Designing a minibinder for a ribosomal protein bS18 acetyltransferase

A tryptophan sits in a loop of this target, offering a binder a broad aromatic face and a hydrogen-bond donor in one side chain. The target is [ribosomal protein bS18]-alanine N-acetyltransferase from Desulfomicrobiaceae, possibly just one domain of it, and the binder is a helical protein of 76 residues. All structures here are computer models, and all effects on binding are predicted from them rather than measured.

The target sequence is MGHRDSWRIVRLREDEAAAVAALEQMVFPSAWSADTYGRFLAQPSSWAAGAVVRELVGFVVGTVLGQEAEIVNLAVHPSWRRRGIGGALVQAALEAWGRSGVVRVMLEVREGNAAALGLYARCGFVPCGRRPRYYTDPVEDALVLIWGEAQQRCG

The starting binder is MPPTLREQYRAYLENLLAEAEEMGDDELYSILSDIYDAFEEAARRGASDDEQARLVRQAARVYLVQLSGVDPRTRQ

Backbone model:
Amino acid sequence: MGHRDSWRIVRLREDEAAAVAALEQMVFPSAWSADTYGRFLAQPSSWAAGAVVRELVGFVVGTVLGQEAEIVNLAVHPSWRRRGIGGALVQAALEAWGRSGVVRVMLEVREGNAAALGLYARCGFVPCGRRPRYYTDPVEDALVLIWGEAQQRCG
Amino acid sequence: MPPTLREQYRAYLENLLAEAEEMGDDELYSILSDIYDAFEEAARRGASDDEQARLVRQAARVYLVQLSGVDPRTRQ
């Protein structure tokens, strides 16, 4: 499998909510609780995957409705960054969603988050909109990114 | 027979209304009900899939704010 640390991409279900919440807390100043992730992951529209070594070291969660999907959260353990895990998680989502008929994927991201912007650009996302002062703590615009059909506009 | 896109969107919105009712959150229920009514009106007049999707995303965002108890604008 190669000469680097081994991780594998696995689907996550509702029973992984506590692990997802714990990892998010290490990444974001304001994380969802385990109960919140439990409710989210119980929804039929939810989709989630994780990167696992011995424990969960990254995750992506999203919502799939019809032919569209949205990336809701993406996080990688601080000690595991810059090893391609974030890109692998996003690519796994795009591949699975494409097989299920999704033609358009959207997300919001802080305009100042250069690392995330670079990651999404490498995965084929392009800017399609902006939401002024969308984020707080600090106040910041969101960029809206889209993957898929080029004729689509942000909604 | 698989559900149409509109049927999938309607089912999702109805699920969010049920969640708001279970939470006992009358204000959230009222907001989601208004979005649901707008969705049904848009569907009746033959609105595009994009317009319908936008209403569904609005509802999802409102619900996620309430579910998390966190200002959605503090996340990346």
């Amino acid at each position: 499998m190669g000469h680097r640390d081994s991780w594998r991409i696995v689907r996550l279900r509702e029973d992984e909510a506590a692990a997802v919440a714990a990892l998010e807390q290490m990444v974001f100043p304001s994380a969802w609780s385990a109960d919140t992730y439990g409710r989210f992951l119980a929804q039929p529209s939810s989709w989630a995957a994780g990167a696992v070594v011995r424990e969960l070291v990254g995750f992506v969660v999203g919502t799939v409705l019809g032919q569209e999907a949205e990336i809701v959260n993406l996080a990688v353990h601080p000690s595991w960054r810059r090893r391609g895990i974030g890109g692998a998680l996003v690519q796994a989502a795009l591949e699975a969603w494409g097989r299920s008929g999704v033609v358009r994927v959207m997300l919001e991201v802080r305009e100042g988050n250069a690392a995330a912007l670079g990651l999404y650009a490498r995965c084929g996302f392009v800017p399609c909109g902006r939401r002024p002062r969308y984020y707080t703590d600090p106040v910041e615009d969101a960029l809206v990114l889209i993957w898929g059909e080029a004729q689509q506009r942000c909604g | 027979m698989p559900p149409t896109l509109r049927e999938q969107y309607r089912a999702y919105l109805e699920n969010l209304l049920a969640e708001a009712e279970e939470m006992g959150d009358d204000e959230l229920y009222s907001i989601l009900s208004d979005i649901y009514d707008a969705f049904e009106e848009a569907a009746r007049r033959g609105a595009s899939d994009d317009e319908q999707a936008r209403l569904v995303r609005q509802a999802a965002r409102v619900y996620l704010v309430q579910l998390s108890g966190v200002d959605p604008r503090t996340r990346q």

The binder meets the target with its first helix, its third helix and a tail running on from the third. Replaced residues always belong to the binder, and the partners they touch belong to the target. Each variant is compared with the working design, the best so far, and is discarded unless it improves on it.

What does Asp71Pro + Arg75Asn do in the tail, where Asp71 has no lasting partner and Arg75 reaches Glu24, Trp32 and Asn73? Predicted affinity rises, and this becomes the working design. The binder shifts, Pro71 rests against Tyr134 and Tyr135, and Asn75 hydrogen-bonds to the backbone of Val27 and Leu74. A stiffer tail with new backbone bonds may outweigh the lost salt bridge to Glu24.

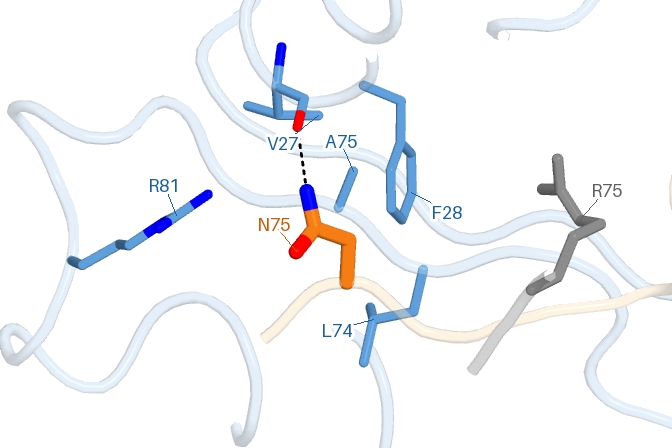
Arg75Asn near target Val27, Phe28 and Leu74, with the old binder laid onto the new pose, the old side chain gray, the new one orange and target residues blue. In every panel, a dashed line is a polar contact in that particular model; a bond that most other predictions lack is treated as absent in the text.

In the third helix, Leu64 touches Trp32, Phe40 and Val72, while Ser68 hydrogen-bonds to Trp32. How does Leu64Phe + Ser68Asn fare? It is predicted to weaken binding. Phe64 loses Val72, and Asn68 bonds to Thr36 instead of the tryptophan. Larger side chains may seat the helix less well.

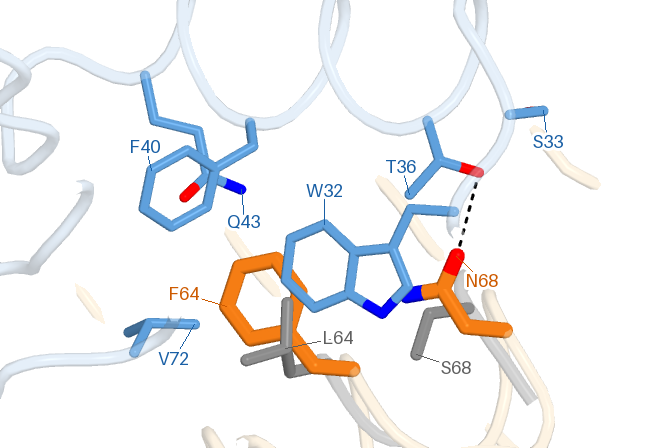
Leu64Phe + Ser68Asn near target Trp32, Thr36, Phe40 and Val72.

What about Val56Ala + Arg61Lys + Val70Gln? The valines only graze the target, and Arg61 pairs with Glu108 close to the target's positive Arg131. The set is expected to enhance affinity and is kept. Lys61 bridges both Glu70 and Glu108, Gln70 bonds to the backbone of Ser30, and Ala56 stays peripheral. Either new polar contact could account for the gain.

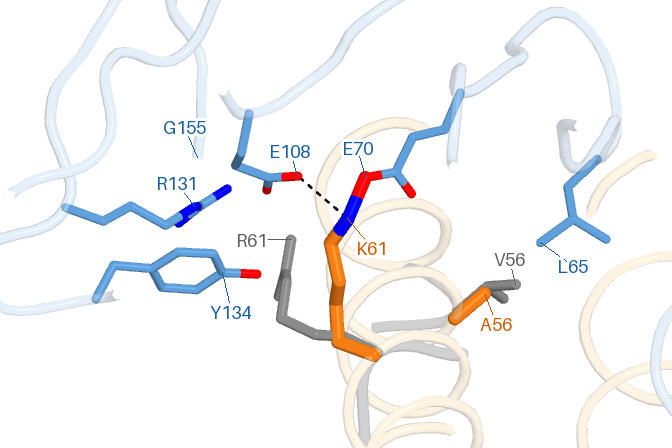
Arg61Lys and Val56Ala with target Leu65, Glu70, Glu108 and Arg131.

Met23 brushes Arg39, and Ala60 has no regular partner. Where does Met23Arg + Ala60Gln lead? Predicted affinity falls. Gln60 gains a hydrogen bond to Thr63, but Arg23 puts a positive charge beside the target's Arg39, a plausible source of repulsion.

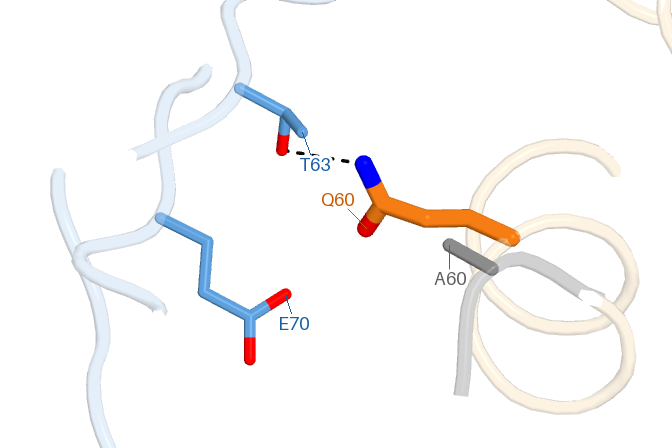
Ala60Gln with target Thr63 and Glu70.

Suppose the variant is Tyr12Leu + Lys61Arg + Gln76Tyr, with Tyr12 covering Ser45 and Leu65, Lys61 bridging its glutamates and Gln76 skimming Leu74. What follows? The combination is predicted to be harmful. Tyr76 finds a hydrophobic patch including Val76 and Leu119, but Leu12 loses Ser45 and Arg61 again approaches Arg131. These costs may exceed the gain at the tip.

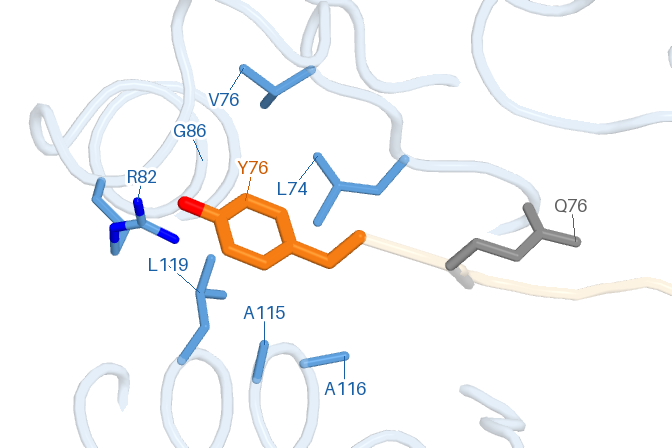
Gln76Tyr among target Val76, Ala115, Ala116 and Leu119.

Asn15 hydrogen-bonds to Gln43, Leu64 occupies its aromatic patch, and Arg73 pairs with Glu24. What comes of Asn15His + Leu64Trp + Arg73Met? It is expected to reduce affinity. Trp64 spreads as far as Arg39 and Gln43 but leaves Val72, and Met73 lies against Tyr135. The old hydrogen bond and salt bridge disappear, and wider contact apparently does not repay them.

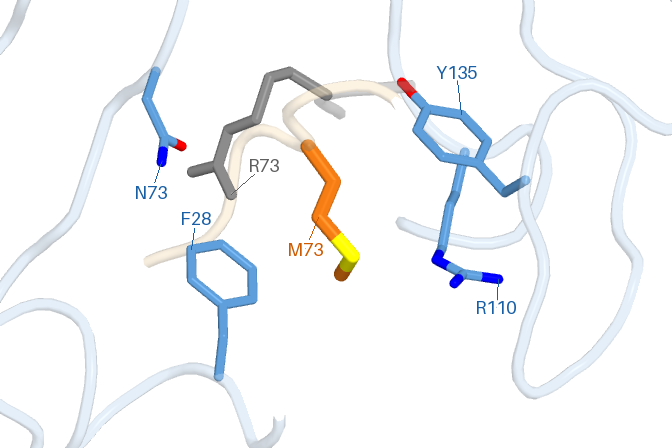
Arg73Met near target Phe28, Arg110 and Tyr135, with the old binder laid onto the new pose.

How does Asn15Phe + Arg54Glu compare, given Asn15's bond to Gln43 and Arg54's faint contact with Gly155? It is predicted to be damaging. Phe15 leans on Gln43 and Pro44, and Glu54 touches Gly155. Like histidine before it, phenylalanine loses the hydrogen bond, suggesting that a ring is a poor substitute here.

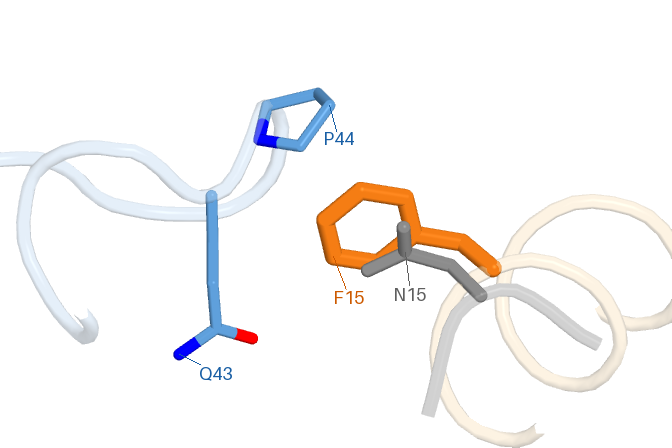
Asn15Phe beside target Gln43 and Pro44.

Leu16 just reaches Gln43, while Asp50 pairs with Arg104 but sits near the negative Glu68. What is the balance for Leu16Thr + Asp50Gln? Predicted affinity drops. Neither new residue holds on to the target, so the salt bridge may be worth more than relief from the neighboring like charge.

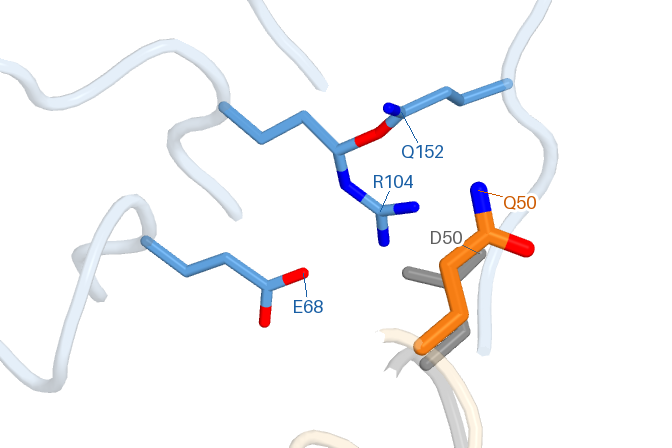
Asp50Gln near target Glu68 and Arg104.

What happens with Leu64Met + Arg73Met, which alters the leucine against Trp32, Phe40 and Val72 and the arginine paired with Glu24? The pair is predicted to weaken binding. Met64 keeps the same partners, while Met73 makes only glancing contacts. The lost salt bridge may matter, as may methionine's greater flexibility at 64.

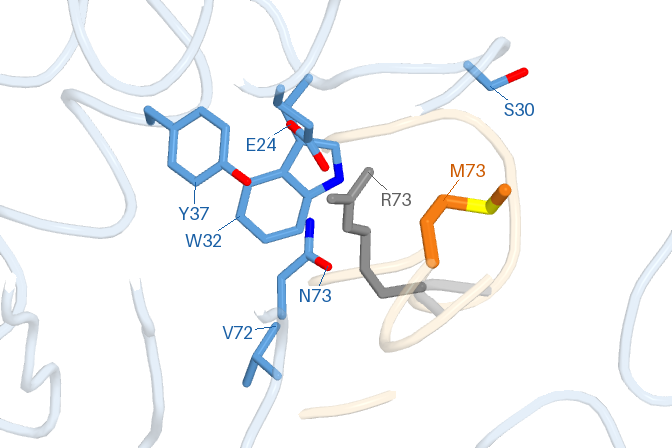
Arg73Met near target Glu24, Ser30, Val72 and Asn73.

Leu67 lies against Thr36 and Arg39, and its backbone bonds to Thr36. With Arg73 still facing Glu24, what does Leu67Phe + Arg73Glu bring? Predicted affinity falls steeply. Phe67 loses that backbone bond, and Glu73 turns to Arg110, with new contacts along the tail. A ring at 67 or a rerouted tail could be responsible.

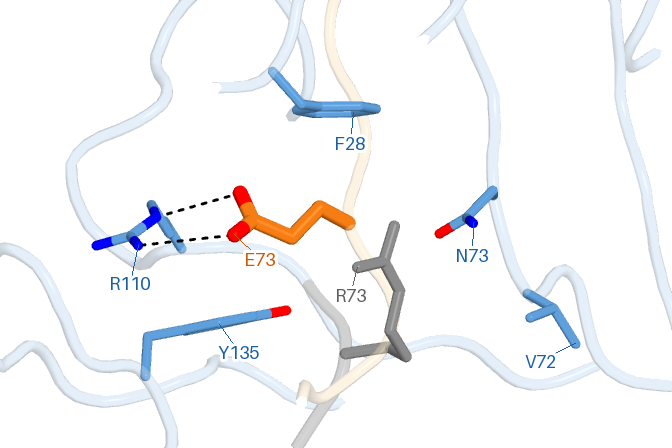
Arg73Glu near target Phe28, Arg110 and Tyr135, with the old binder laid onto the new pose.

And what of Leu64Lys + Arg73Asp, which charges the leucine beside Trp32 and Phe40 and reverses the charge facing Glu24? It is expected to reduce affinity. Lys64 leaves the aromatic rings for Glu70 and Glu108, the binder's Lys61 loses Glu70, and Asp73 pairs with Arg110. The new salt bridges seem to be poor compensation for hydrophobic contact.

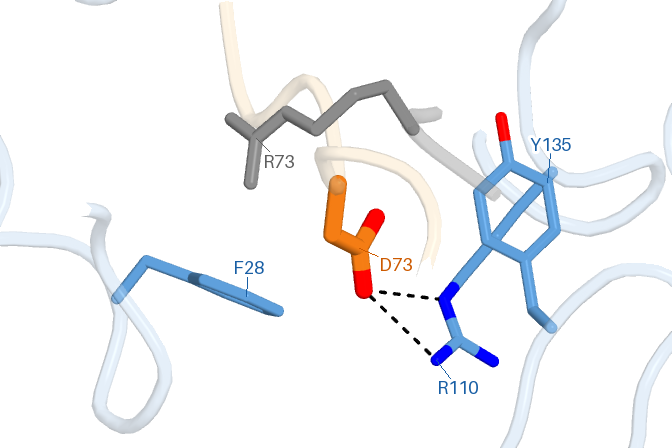
Arg73Asp with target Phe28, Arg110 and Tyr135, with the old binder laid onto the new pose.

Glu19 pairs with Arg39 and bonds to Gln43, and Arg73 still pairs with Glu24. What is the effect of Glu19Asp + Arg73Gly? It is predicted to be advantageous, and both replacements carry forward. Asp19 keeps Arg39, Gly73 forms a backbone-to-backbone bond with Val72, and the binder's Leu67 now reaches Phe40. The Glu24 bridge and Asn15's bond to Gln43 both vanish, so neither is indispensable. Glycine may let the tail settle more comfortably, though its share cannot be separated from aspartate's.

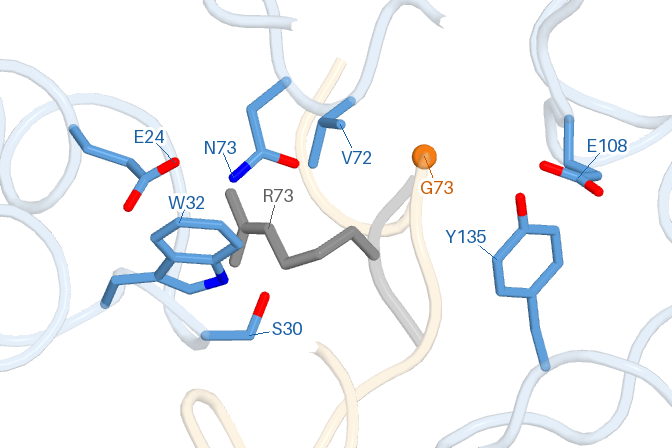
Arg73Gly near target Glu24, Val72, Asn73 and Tyr135.

Glu22 lightly touches Arg39, and Pro71 rests against Tyr134 and Tyr135. How does Glu22Met + Pro71Ser turn out? It is predicted to be harmful. Met22 finds no partner, and Ser71 bonds to the backbone of Tyr134 but gives up Tyr135. Proline's rigidity or the negative charge near Arg39 may be missed.

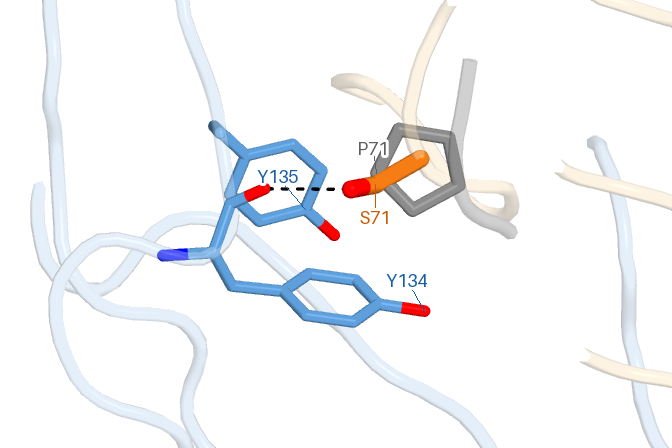
Pro71Ser beside target Tyr134 and Tyr135.

What does Leu67Tyr + Gly73Asp do, when Leu67 touches Thr36, Arg39 and Phe40 and Gly73 bonds to Val72? It is predicted to weaken binding greatly. The model cannot place this variant reliably, so no contacts explain the result. It does echo the earlier pairing of a ring at 67 with an acid at 73.

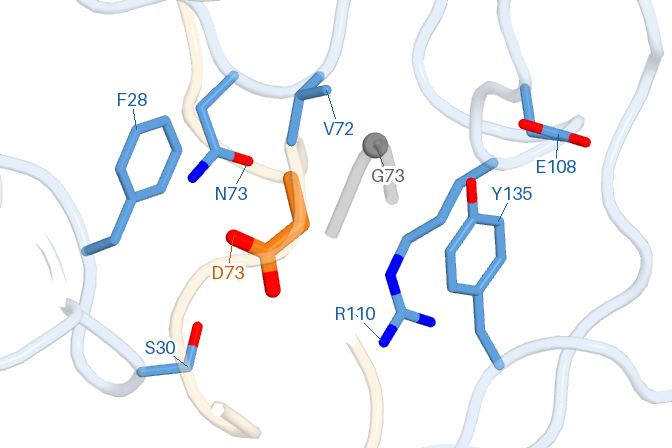
Gly73Asp near target Val72, Glu108 and Arg110, with the variant laid onto the earlier design's pose.

Tyr12 covers Ser45 and Leu65, and Ala60 now grazes Leu65. What is the verdict on Tyr12Phe + Ala60Gln? The pair is predicted to strengthen binding and joins the working design. Phe12 keeps both partners, so the hydroxyl appears unnecessary, and Gln60 again bonds to Thr63. This points to Arg23 as the likelier problem in the earlier Gln60 variant, although the surrounding design has changed too.

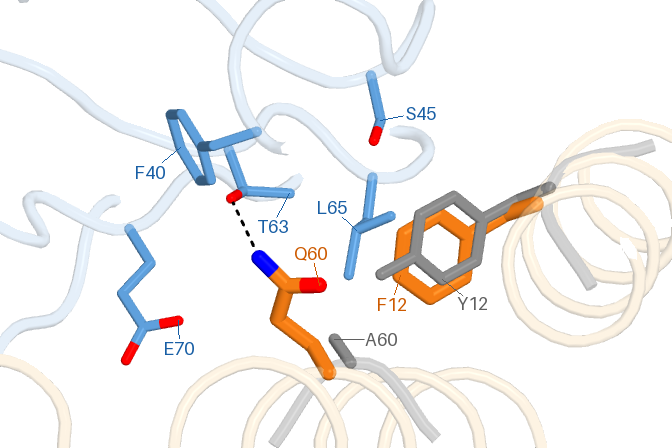
Tyr12Phe + Ala60Gln with target Ser45, Thr63 and Leu65.

How about Ala53Leu + Leu55Ile, where Ala53 skims Glu68 and Leu55 has no lasting partner? It is predicted to be tolerated, with essentially no change, and is not adopted. Leu53 reaches Leu65 and Glu68, while Ile55 stays out of contact. Extra bulk here seems to add little.

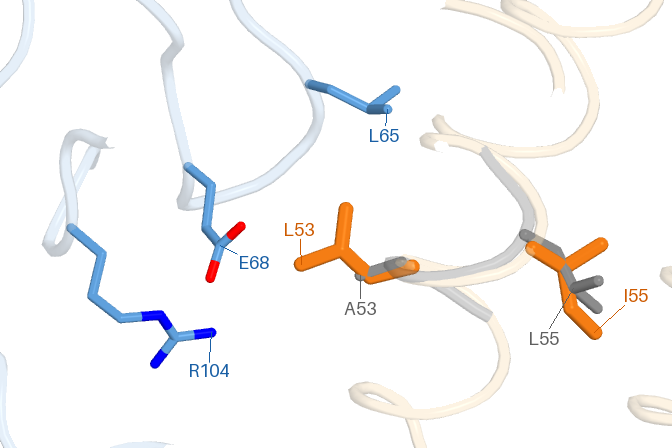
Ala53Leu + Leu55Ile near target Leu65, Glu68 and Arg104.

Arg57 pairs with Glu68 near the positive Arg104, and Pro71 lies against Tyr134 and Tyr135. What results from Arg57Gly + Pro71His? Predicted affinity declines. His71 keeps both tyrosines and hydrogen-bonds to Tyr134, but Gly57 loses the salt bridge. Glycine may also loosen the helix, and the tail loses a stiffening proline.

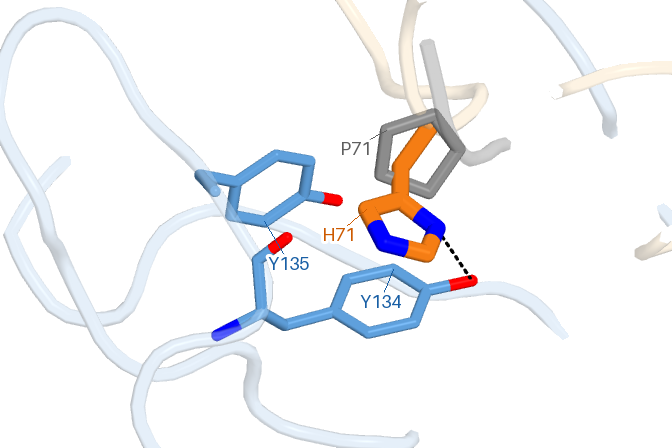
Pro71His against target Tyr134 and Tyr135.

With Glu22 now bridging to Arg39 and Ser68 touching Trp32, what does Glu22Tyr + Ser68Val do? It is expected to reduce affinity sharply. Tyr22 loses the target, Val68 meets Trp32 and Thr36, and the binder's Leu67 loses its bond to Thr36. Asparagine at 68 came with the same disturbance, so space may be tight, and the missing salt bridge could add to the cost.

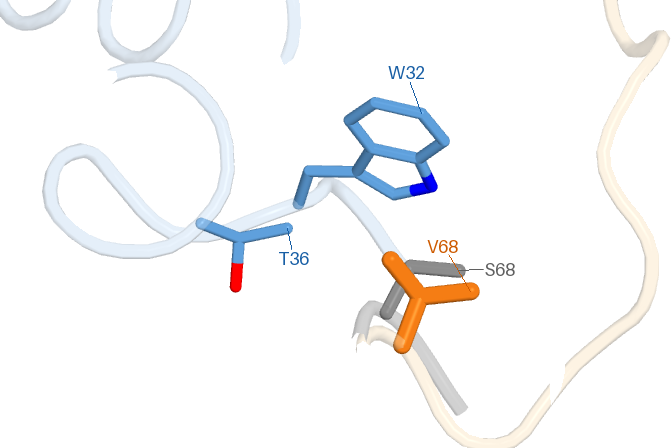
Ser68Val beside target Trp32 and Thr36.

Arg57 holds Glu68, the backbone of Pro72 bonds to Tyr135, and Gln76 now bonds to Glu108, Asn113 and Tyr120. What becomes of Arg57Ala + Pro72Lys + Gln76Ser? It is predicted to be severely damaging. Lys72 gains a salt bridge to Glu24, but Ala57 has no partner and Ser76 makes only light contacts. The binder probably loses anchors in both helix and tail.

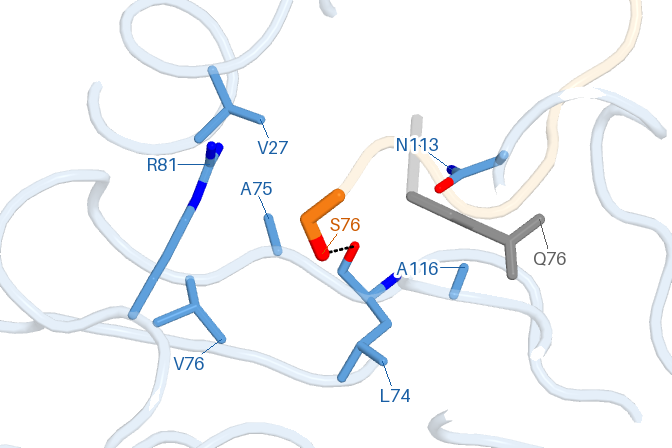
Gln76Ser near target Val27, Leu74, Arg81 and Asn113.

The best design overall is the one that gained Tyr12Phe + Ala60Gln. It also carries Glu19Asp + Val56Ala + Arg61Lys + Val70Gln + Asp71Pro + Arg73Gly + Arg75Asn. Its modelled interface is confident, and its predicted binding is far stronger than that of the start.

Its sequence is MPPTLREQYRAFLENLLADAEEMGDDELYSILSDIYDAFEEAARRGASDDEQARLARQAQKVYLVQLSGQPPGTNQ

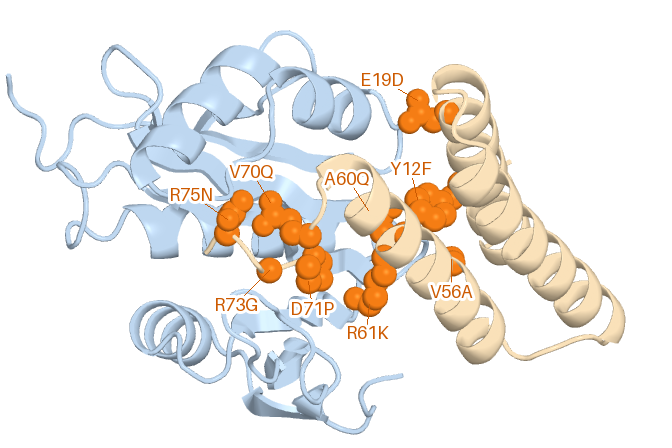
The whole final complex, with the target pale blue, the binder pale orange and side chains that differ from the start as orange spheres.

What, then, does this target want? Because replacements came in groups, the lessons for single positions are inferences. The predictions favor leucines at binder positions 64 and 67 against the target's Phe40 and its neighbors, a small serine at 68 beside Trp32, and phenylalanine at 12 over Leu65. Around these they favor matched polar partners: acids at 19 and 22 for Arg39, aspartate at 50 for Arg104, arginine at 57 for Glu68, lysine at 61 for Glu70 and Glu108, and glutamine at 60 for Thr63. In the tail they favor prolines at 71 and 72 by the target's tyrosines, glycine at 73, and amides at 70, 75 and 76 that can bond to the target's backbone.

The predictions disfavor rings at 15, 64 and 67, larger residues at 68, acids at 73, a positive charge at 23 beside Arg39, and removing the charges at 22, 50 and 57.